# Shaping a minibinder against a NACHT domain protein

The starting design is a 91-residue minibinder with five helices. Its target is a NACHT domain-containing protein from Saccharopolyspora shandongensis, possibly just one domain of it. All structures and binding outcomes here are computed predictions, not assay measurements.

Target sequence: MLLASSRLATLTGVGGVGKTRLALRVAAHAQRSFPAGVFLAQLADLNDPGLVPQVVAIAAGLRDHSDDPVAALSGYLADKQALLVLDNCEHLCDACGFLISELLQTCPQVRVLTTSRQALRIAGEQVFVVPPLSTVDPDQPMTPDDLEQYEAAKLPLALRCVR

Starting binder: QNEFESFRKSFRDEFKKQFKKFAKKKGKDPSEEKIDKFMDVQLPLLDFLYNDDFEGFNKFEKSVDPEEFFKSLGLTFDEFVEFLAELLAAA

Predicted structure:
Amino acid sequence: MLLASSRLATLTGVGGVGKTRLALRVAAHAQRSFPAGVFLAQLADLNDPGLVPQVVAIAAGLRDHSDDPVAALSGYLADKQALLVLDNCEHLCDACGFLISELLQTCPQVRVLTTSRQALRIAGEQVFVVPPLSTVDPDQPMTPDDLEQYEAAKLPLALRCVR
Amino acid sequence: QNEFESFRKSFRDEFKKQFKKFAKKKGKDPSEEKIDKFMDVQLPLLDFLYNDDFEGFNKFEKSVDPEEFFKSLGLTFDEFVEFLAELLAAA
């Protein structure tokens, strides 16, 4: 199942910002381990499941006019050591699961980290339930302004290599 | 049903294996007791999740102290972040 080479981890739980915050910290820390980059696809505002492959392809830096974004992603990532972060999968679980399963089969050095209120329930998924992490620093509670500054400082740096 | 029991056992065994490896690398205590304490929280939450019992999930999750979540493994938040990052990058 999940060995030393776990290729899909899903952070689940009911906390609003806790899962995303943890995923971004993990992605930033993991960046050295992924020479081809760490790509973030934010799915919270996506309503059409059919657009999931396109959104992920755009997040990976591919041009957005591909007729077959799954094939484009597979071809681009086939020889790359990269981490895909799919944030807020819960309303798109089937579409995310199909894309992830395809990429894991065709792209041996790709790893996937998702956040979702529910498991994707696909093979190889390692699910970690994250408690409410209303504060990232136990010594200082996070405010909305702190969260925005944290994400802006961490996220742009983590994504600059891939944008 | 029997597949879900197999999943829980596999999840516990794989976590144990990975945590012991990480703990040895960081000079932390790799005790089964810490792993079991962590799993006493994770496994009920997974049971609620996979049975679509969101009310039970929410009630149980609210009873969990977030600081105890990481401290039960003897890890800080940053060390738990490192653990997950290494698990994903693992070879």

The binder's first two helices lie against the target's strand from Gln126 to Val129, and Asp52 of the binder pairs with the target's Arg121. Helices 3 and 4 meet the target's loops at Val14 and Pro131, while helix 5 runs along the target helix bearing Leu22, Arg25, Val26 and His29.

Each variant is built on, and compared with, the best design so far, called the incumbent. Replacements are always in the binder.

## Helices 3 and 5

The modeled complex suggests that E61D+L84M loosens binding relative to the starting design. The shorter Asp61 only grazes the target's Val14, which Glu61 packs against. Met84 keeps the target's Val26 and Phe128 but loses Leu22. Either loss could be responsible.

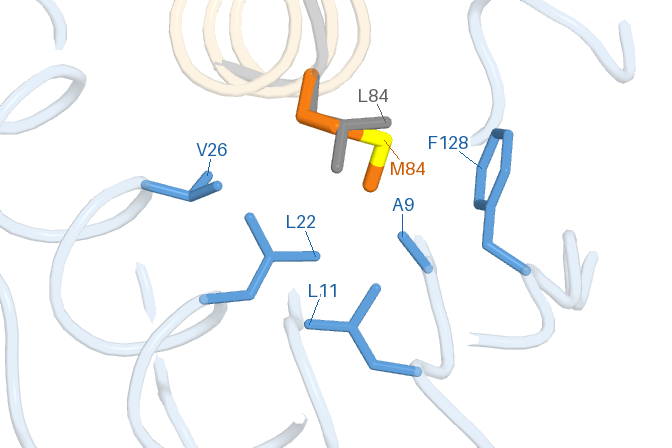
L84M near the target's Leu22, Val26 and Phe128, with the old side chain gray, the new one orange and target residues blue. Here and below, any dashes link polar atoms that lie close in one sampled model; the description keeps to bonds found in a majority of the models.

According to the prediction, F54Y+L84E makes the binder far worse at holding the target. No reliable pose emerges, so the new contacts are unknown. Phe54 has no steady target contact, whereas Leu84 sits among hydrophobic target side chains. The cost of burying a charge at 84 is the likelier explanation.

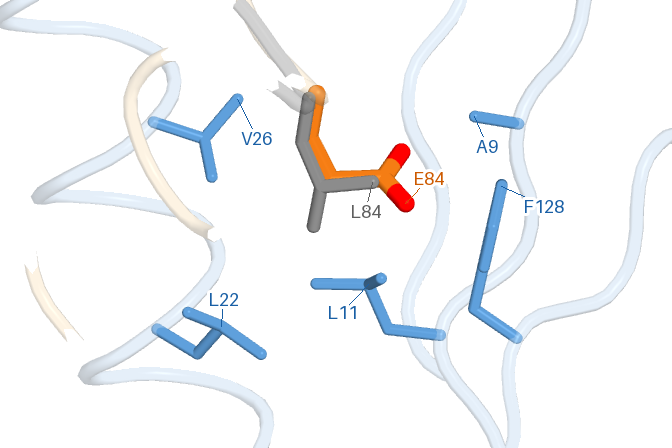
L84E beside the target's Leu22, Val26 and Phe128.

Introducing E61H raises predicted affinity. Glu61 packs only on the target's Val14. His61 also reaches Gly13, Val17 and Pro132, and hydrogen-bonds to the backbone of Val130. A ring offering both a flat face and polar nitrogens seems to suit this junction of target loops. The variant becomes the incumbent.

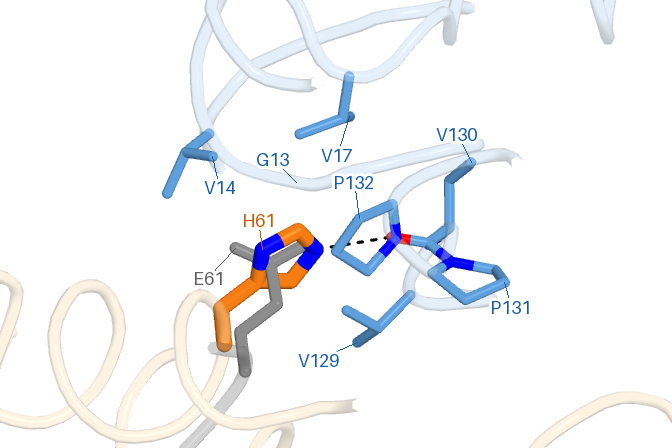
E61H among the target's Gly13, Val14, Val17, Val130 and Pro132.

## Helices 2 and 4 and their neighbors

Carrying L49Y+A85R, the modeled complex appears less stable than the incumbent. Tyr49 gives up Leu49's backbone hydrogen bond to the target's Arg121, but gains packing and bonds to the target backbone at Gln118 and Ala119. Arg85 touches the same target residues as Ala85, His29 and Ala30. Elsewhere, the binder's Pro66 leaves the target's Pro132. The contacts do not settle the cause, and added contacts evidently need not mean improvement.

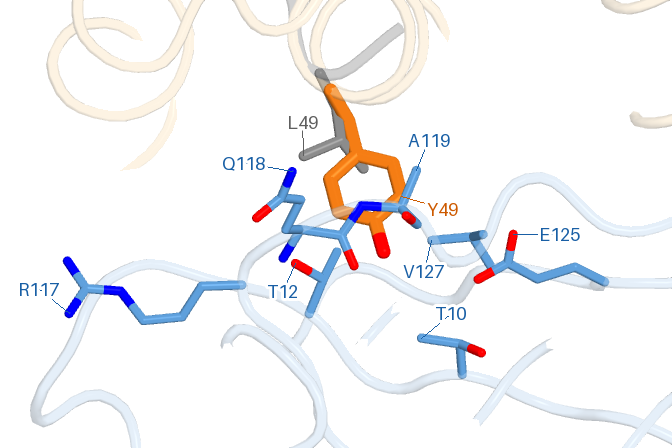
L49Y near the target's Thr12, Gln118, Ala119 and Val127.

The modeled complex suggests that Y50F+F69L weakens binding. Phe50 packs on the target's Ala119 and Arg121 but lacks Tyr50's backbone hydrogen bond to Arg121. Leu69 hardly reaches the target's Pro131, against which Phe69 rests. Aromatic rings pack well on proline, so that loss may matter.

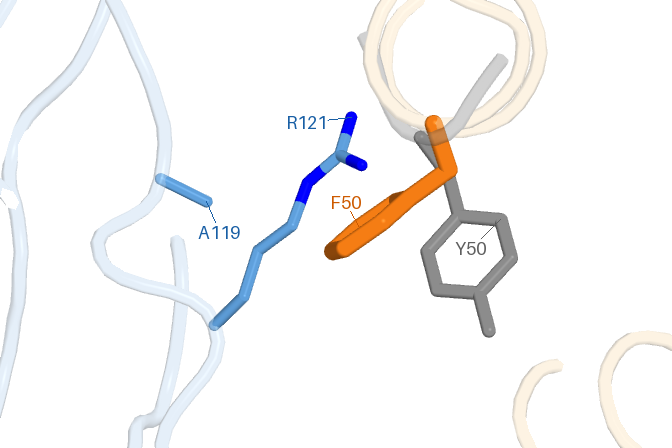
Y50F beside the target's Ala119 and Arg121.

According to the prediction, L45I+F69Y leaves the binder worse at holding the target. Ile45 still packs on the target's Val129 and Tyr69 on Pro131, but the binder's Phe57 loses Val129. The altered branching or the added hydroxyl may disturb the surrounding fit.

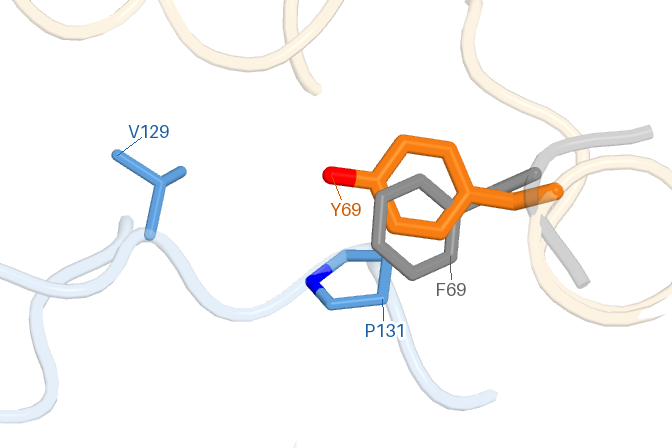
F69Y near the target's Val129 and Pro131.

## The arginine-bearing edges

Introducing F54R+A91D is predicted to raise affinity. Neither original residue has a steady target contact. Arg54 lands near the target's Arg117, an ordinarily unfavorable pairing of like charges. Asp91 brushes the target's Ala4 and Arg111, and the binder's Ala90 gains a backbone hydrogen bond to Arg111. An acidic tail plausibly suits that arginine, although neither replacement is tested alone. Both join the incumbent.

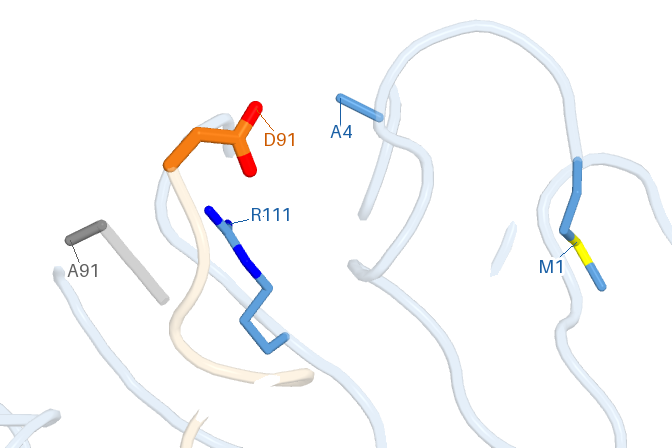
A91D near the target's Ala4 and Arg111.

With L49H+L88V, the predicted complex appears less stable than the incumbent. His49 trades packing on the target's Gln118 for Ala119 and a backbone hydrogen bond to Arg121. Val88 keeps its backbone bond to the target's Arg111 but packs on Leu83 instead of Ala9 and Leu113. Valine may be too short to fill leucine's place.

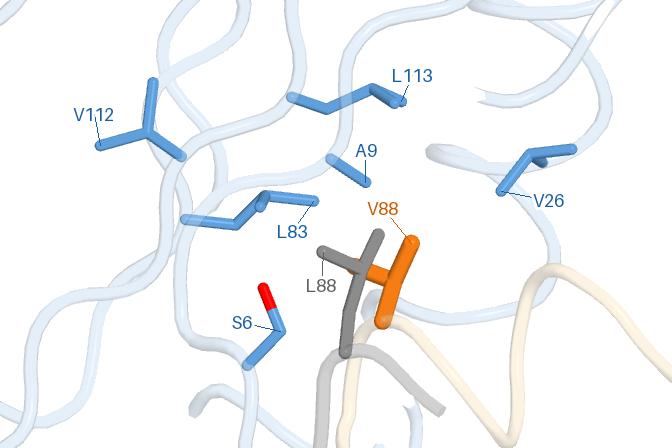
L88V among the target's Ala9, Leu83 and Leu113.

The modeled complex suggests that D52K+V81L loosens binding greatly. Lys52 cannot form Asp52's salt bridge with the target's Arg121 and scarcely touches it. Leu81 exchanges the target's Val26 for Leu22 and His29, while the binder's Leu84 loses Leu22. Charge reversal is the natural suspect, though disturbed packing along helix 5 may contribute.

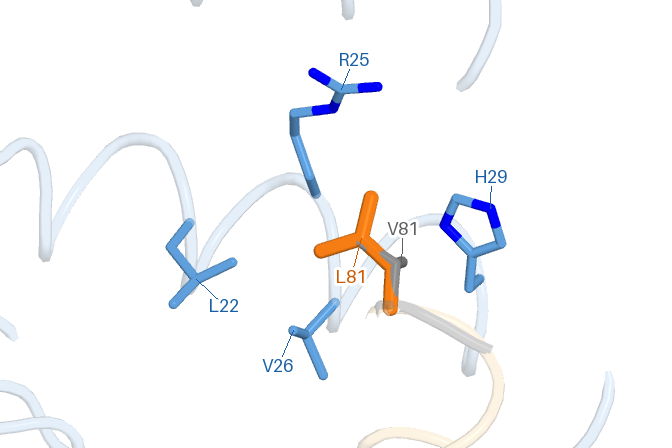
V81L beside the target's Leu22, Arg25, Val26 and His29.

## Around the target's strand and proline loop

According to the prediction, E14N+V64I makes the binder better at holding the target. Glu14 hydrogen-bonds to the target's Ser6 and packs on Gln126, whereas Asn14 hydrogen-bonds to Gln126. Ile64 turns valine's glancing touch on the target's Pro132 into packing, perhaps through its extra carbon. The binder's Arg54 also no longer sits close to the target's Arg117. The credit cannot be divided, and both replacements are carried forward.

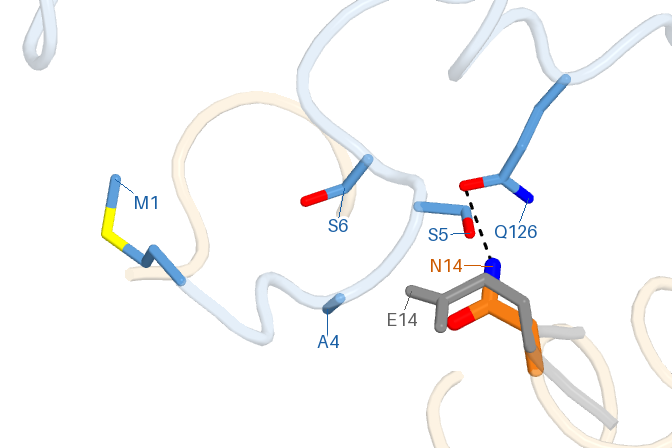
E14N near the target's Ser5, Ser6 and Gln126.

Introducing L87F increases the computed affinity. Phe87 keeps leucine's contacts with the target's Ser6 and Phe128 and adds Gln126, so the broader ring appears to cover this surface better. The binder's Asn14 also gains hydrogen bonds to the target's Ser5. This variant is the new incumbent.

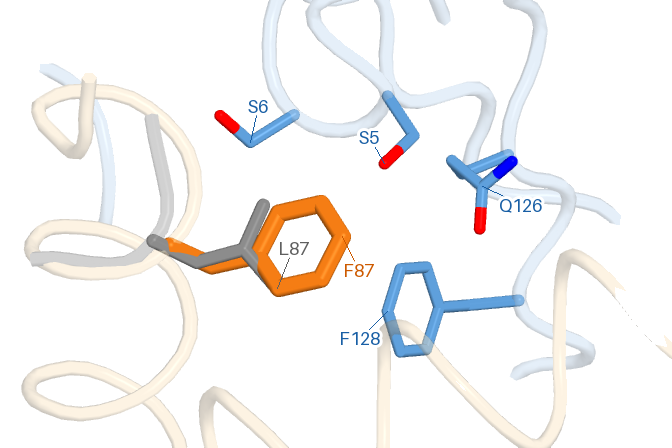
L87F beside the target's Ser6, Gln126 and Phe128.

Carrying Q42M, the modeled complex appears less stable than the incumbent. Met42 still packs on the target's Val129 but cannot reproduce glutamine's hydrogen bond to its backbone. The binder's Phe38 and Leu46 also lose packing on that strand, suggesting that the amide helps hold helix 2 in place.

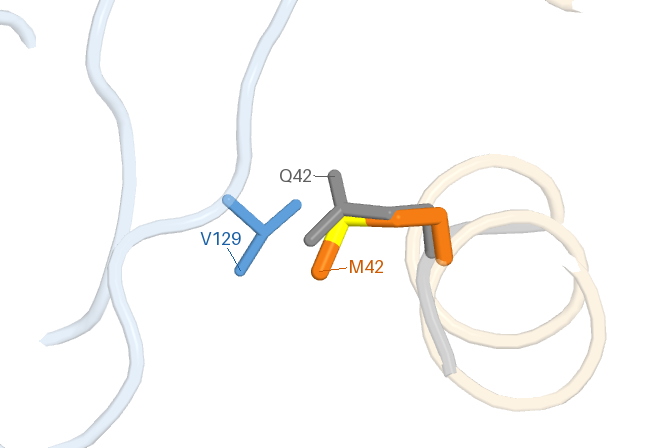
Q42M at the target's Val129, with the old binder laid onto the new pose.

The modeled complex suggests that E67D leaves binding about unchanged. Both acids merely skim the target's Val136, so their length probably matters little here. The incumbent keeps Glu67.

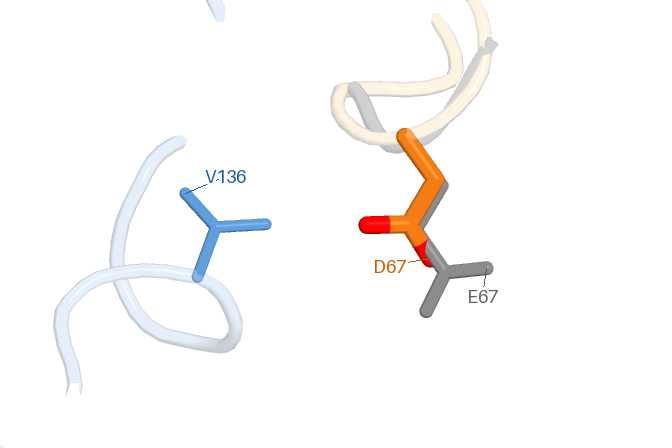
E67D near the target's Val136.

According to the prediction, F69N makes the binder much worse at holding the target. Phe69 packs on the target's Pro131, but Asn69 has no steady contact. The binder's Leu46, Tyr50 and Phe57 each lose packing too. The phenyl ring probably supports the wider interface, consistent with the poorer variants containing Leu69 or Tyr69.

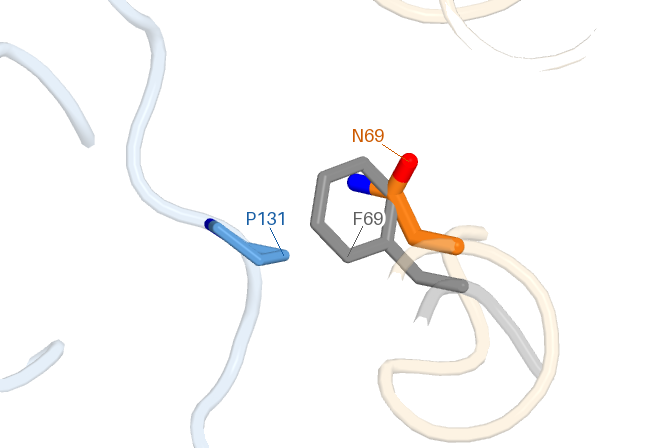
F69N beside the target's Pro131.

Introducing V81I keeps predicted affinity about the same. Ile81 retains the target's Arg25 and Val26 and swaps His29 for Leu22, apparently an even trade. Val81 stays.

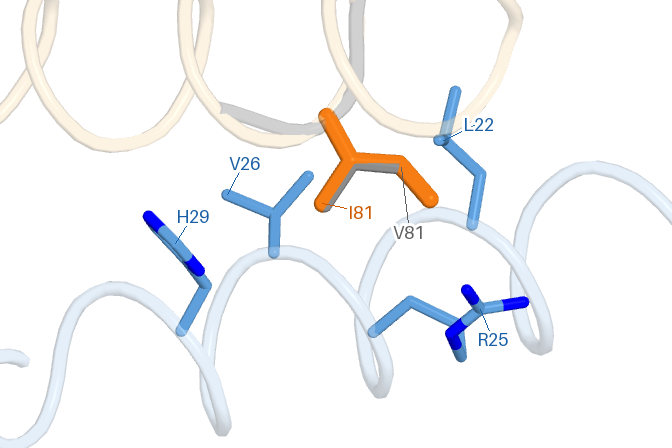
V81I among the target's Leu22, Arg25, Val26 and His29.

## The whole interface

The best design carries E14N+F54R+E61H+V64I+L87F+A91D. It is predicted to bind far better than the start, with a confidently modeled interface in which its Asp91 now forms a salt bridge with the target's Arg111.

Final binder: QNEFESFRKSFRDNFKKQFKKFAKKKGKDPSEEKIDKFMDVQLPLLDFLYNDDREGFNKFHKSIDPEEFFKSLGLTFDEFVEFLAEFLAAD

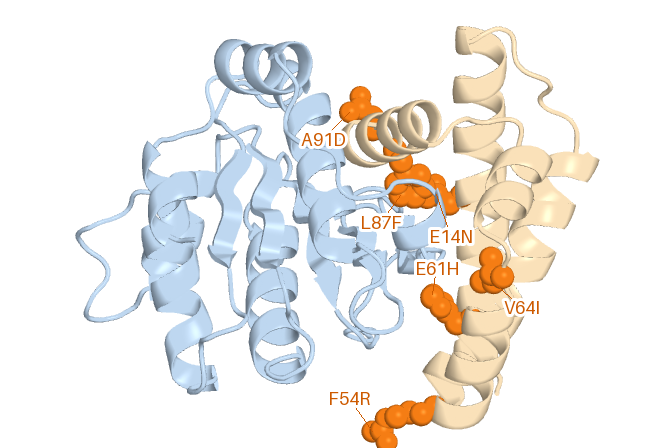
The final complex, with the target pale blue, the binder pale orange and side chains that differ from the start as orange spheres.

The predictions favor a hydrophobic interface with well-placed polar anchors. Replacements tested alone support four binder residues most clearly: Phe69 against the target's Pro131, Phe87 against Gln126 and Phe128, His61 bonding to the Val130 backbone, and Gln42 bonding to the Val129 backbone.

Paired replacements give weaker support for leucine at binder positions 45, 49, 84 and 88, tyrosine at 50, isoleucine at 64 and asparagine at 14. In the final model, the binder's acidic Asp52, Asp78 and Asp91 meet the target's Arg121, Arg25 and Arg111, respectively. Binder position 67 accepts either acid, and 81 takes valine or isoleucine.

The predictions disfavor a small polar residue at binder position 69 and the loss of the amide at 42. They also argue, less directly, against a buried charge at 84, a positive charge at 52 and a shorter side chain at 88.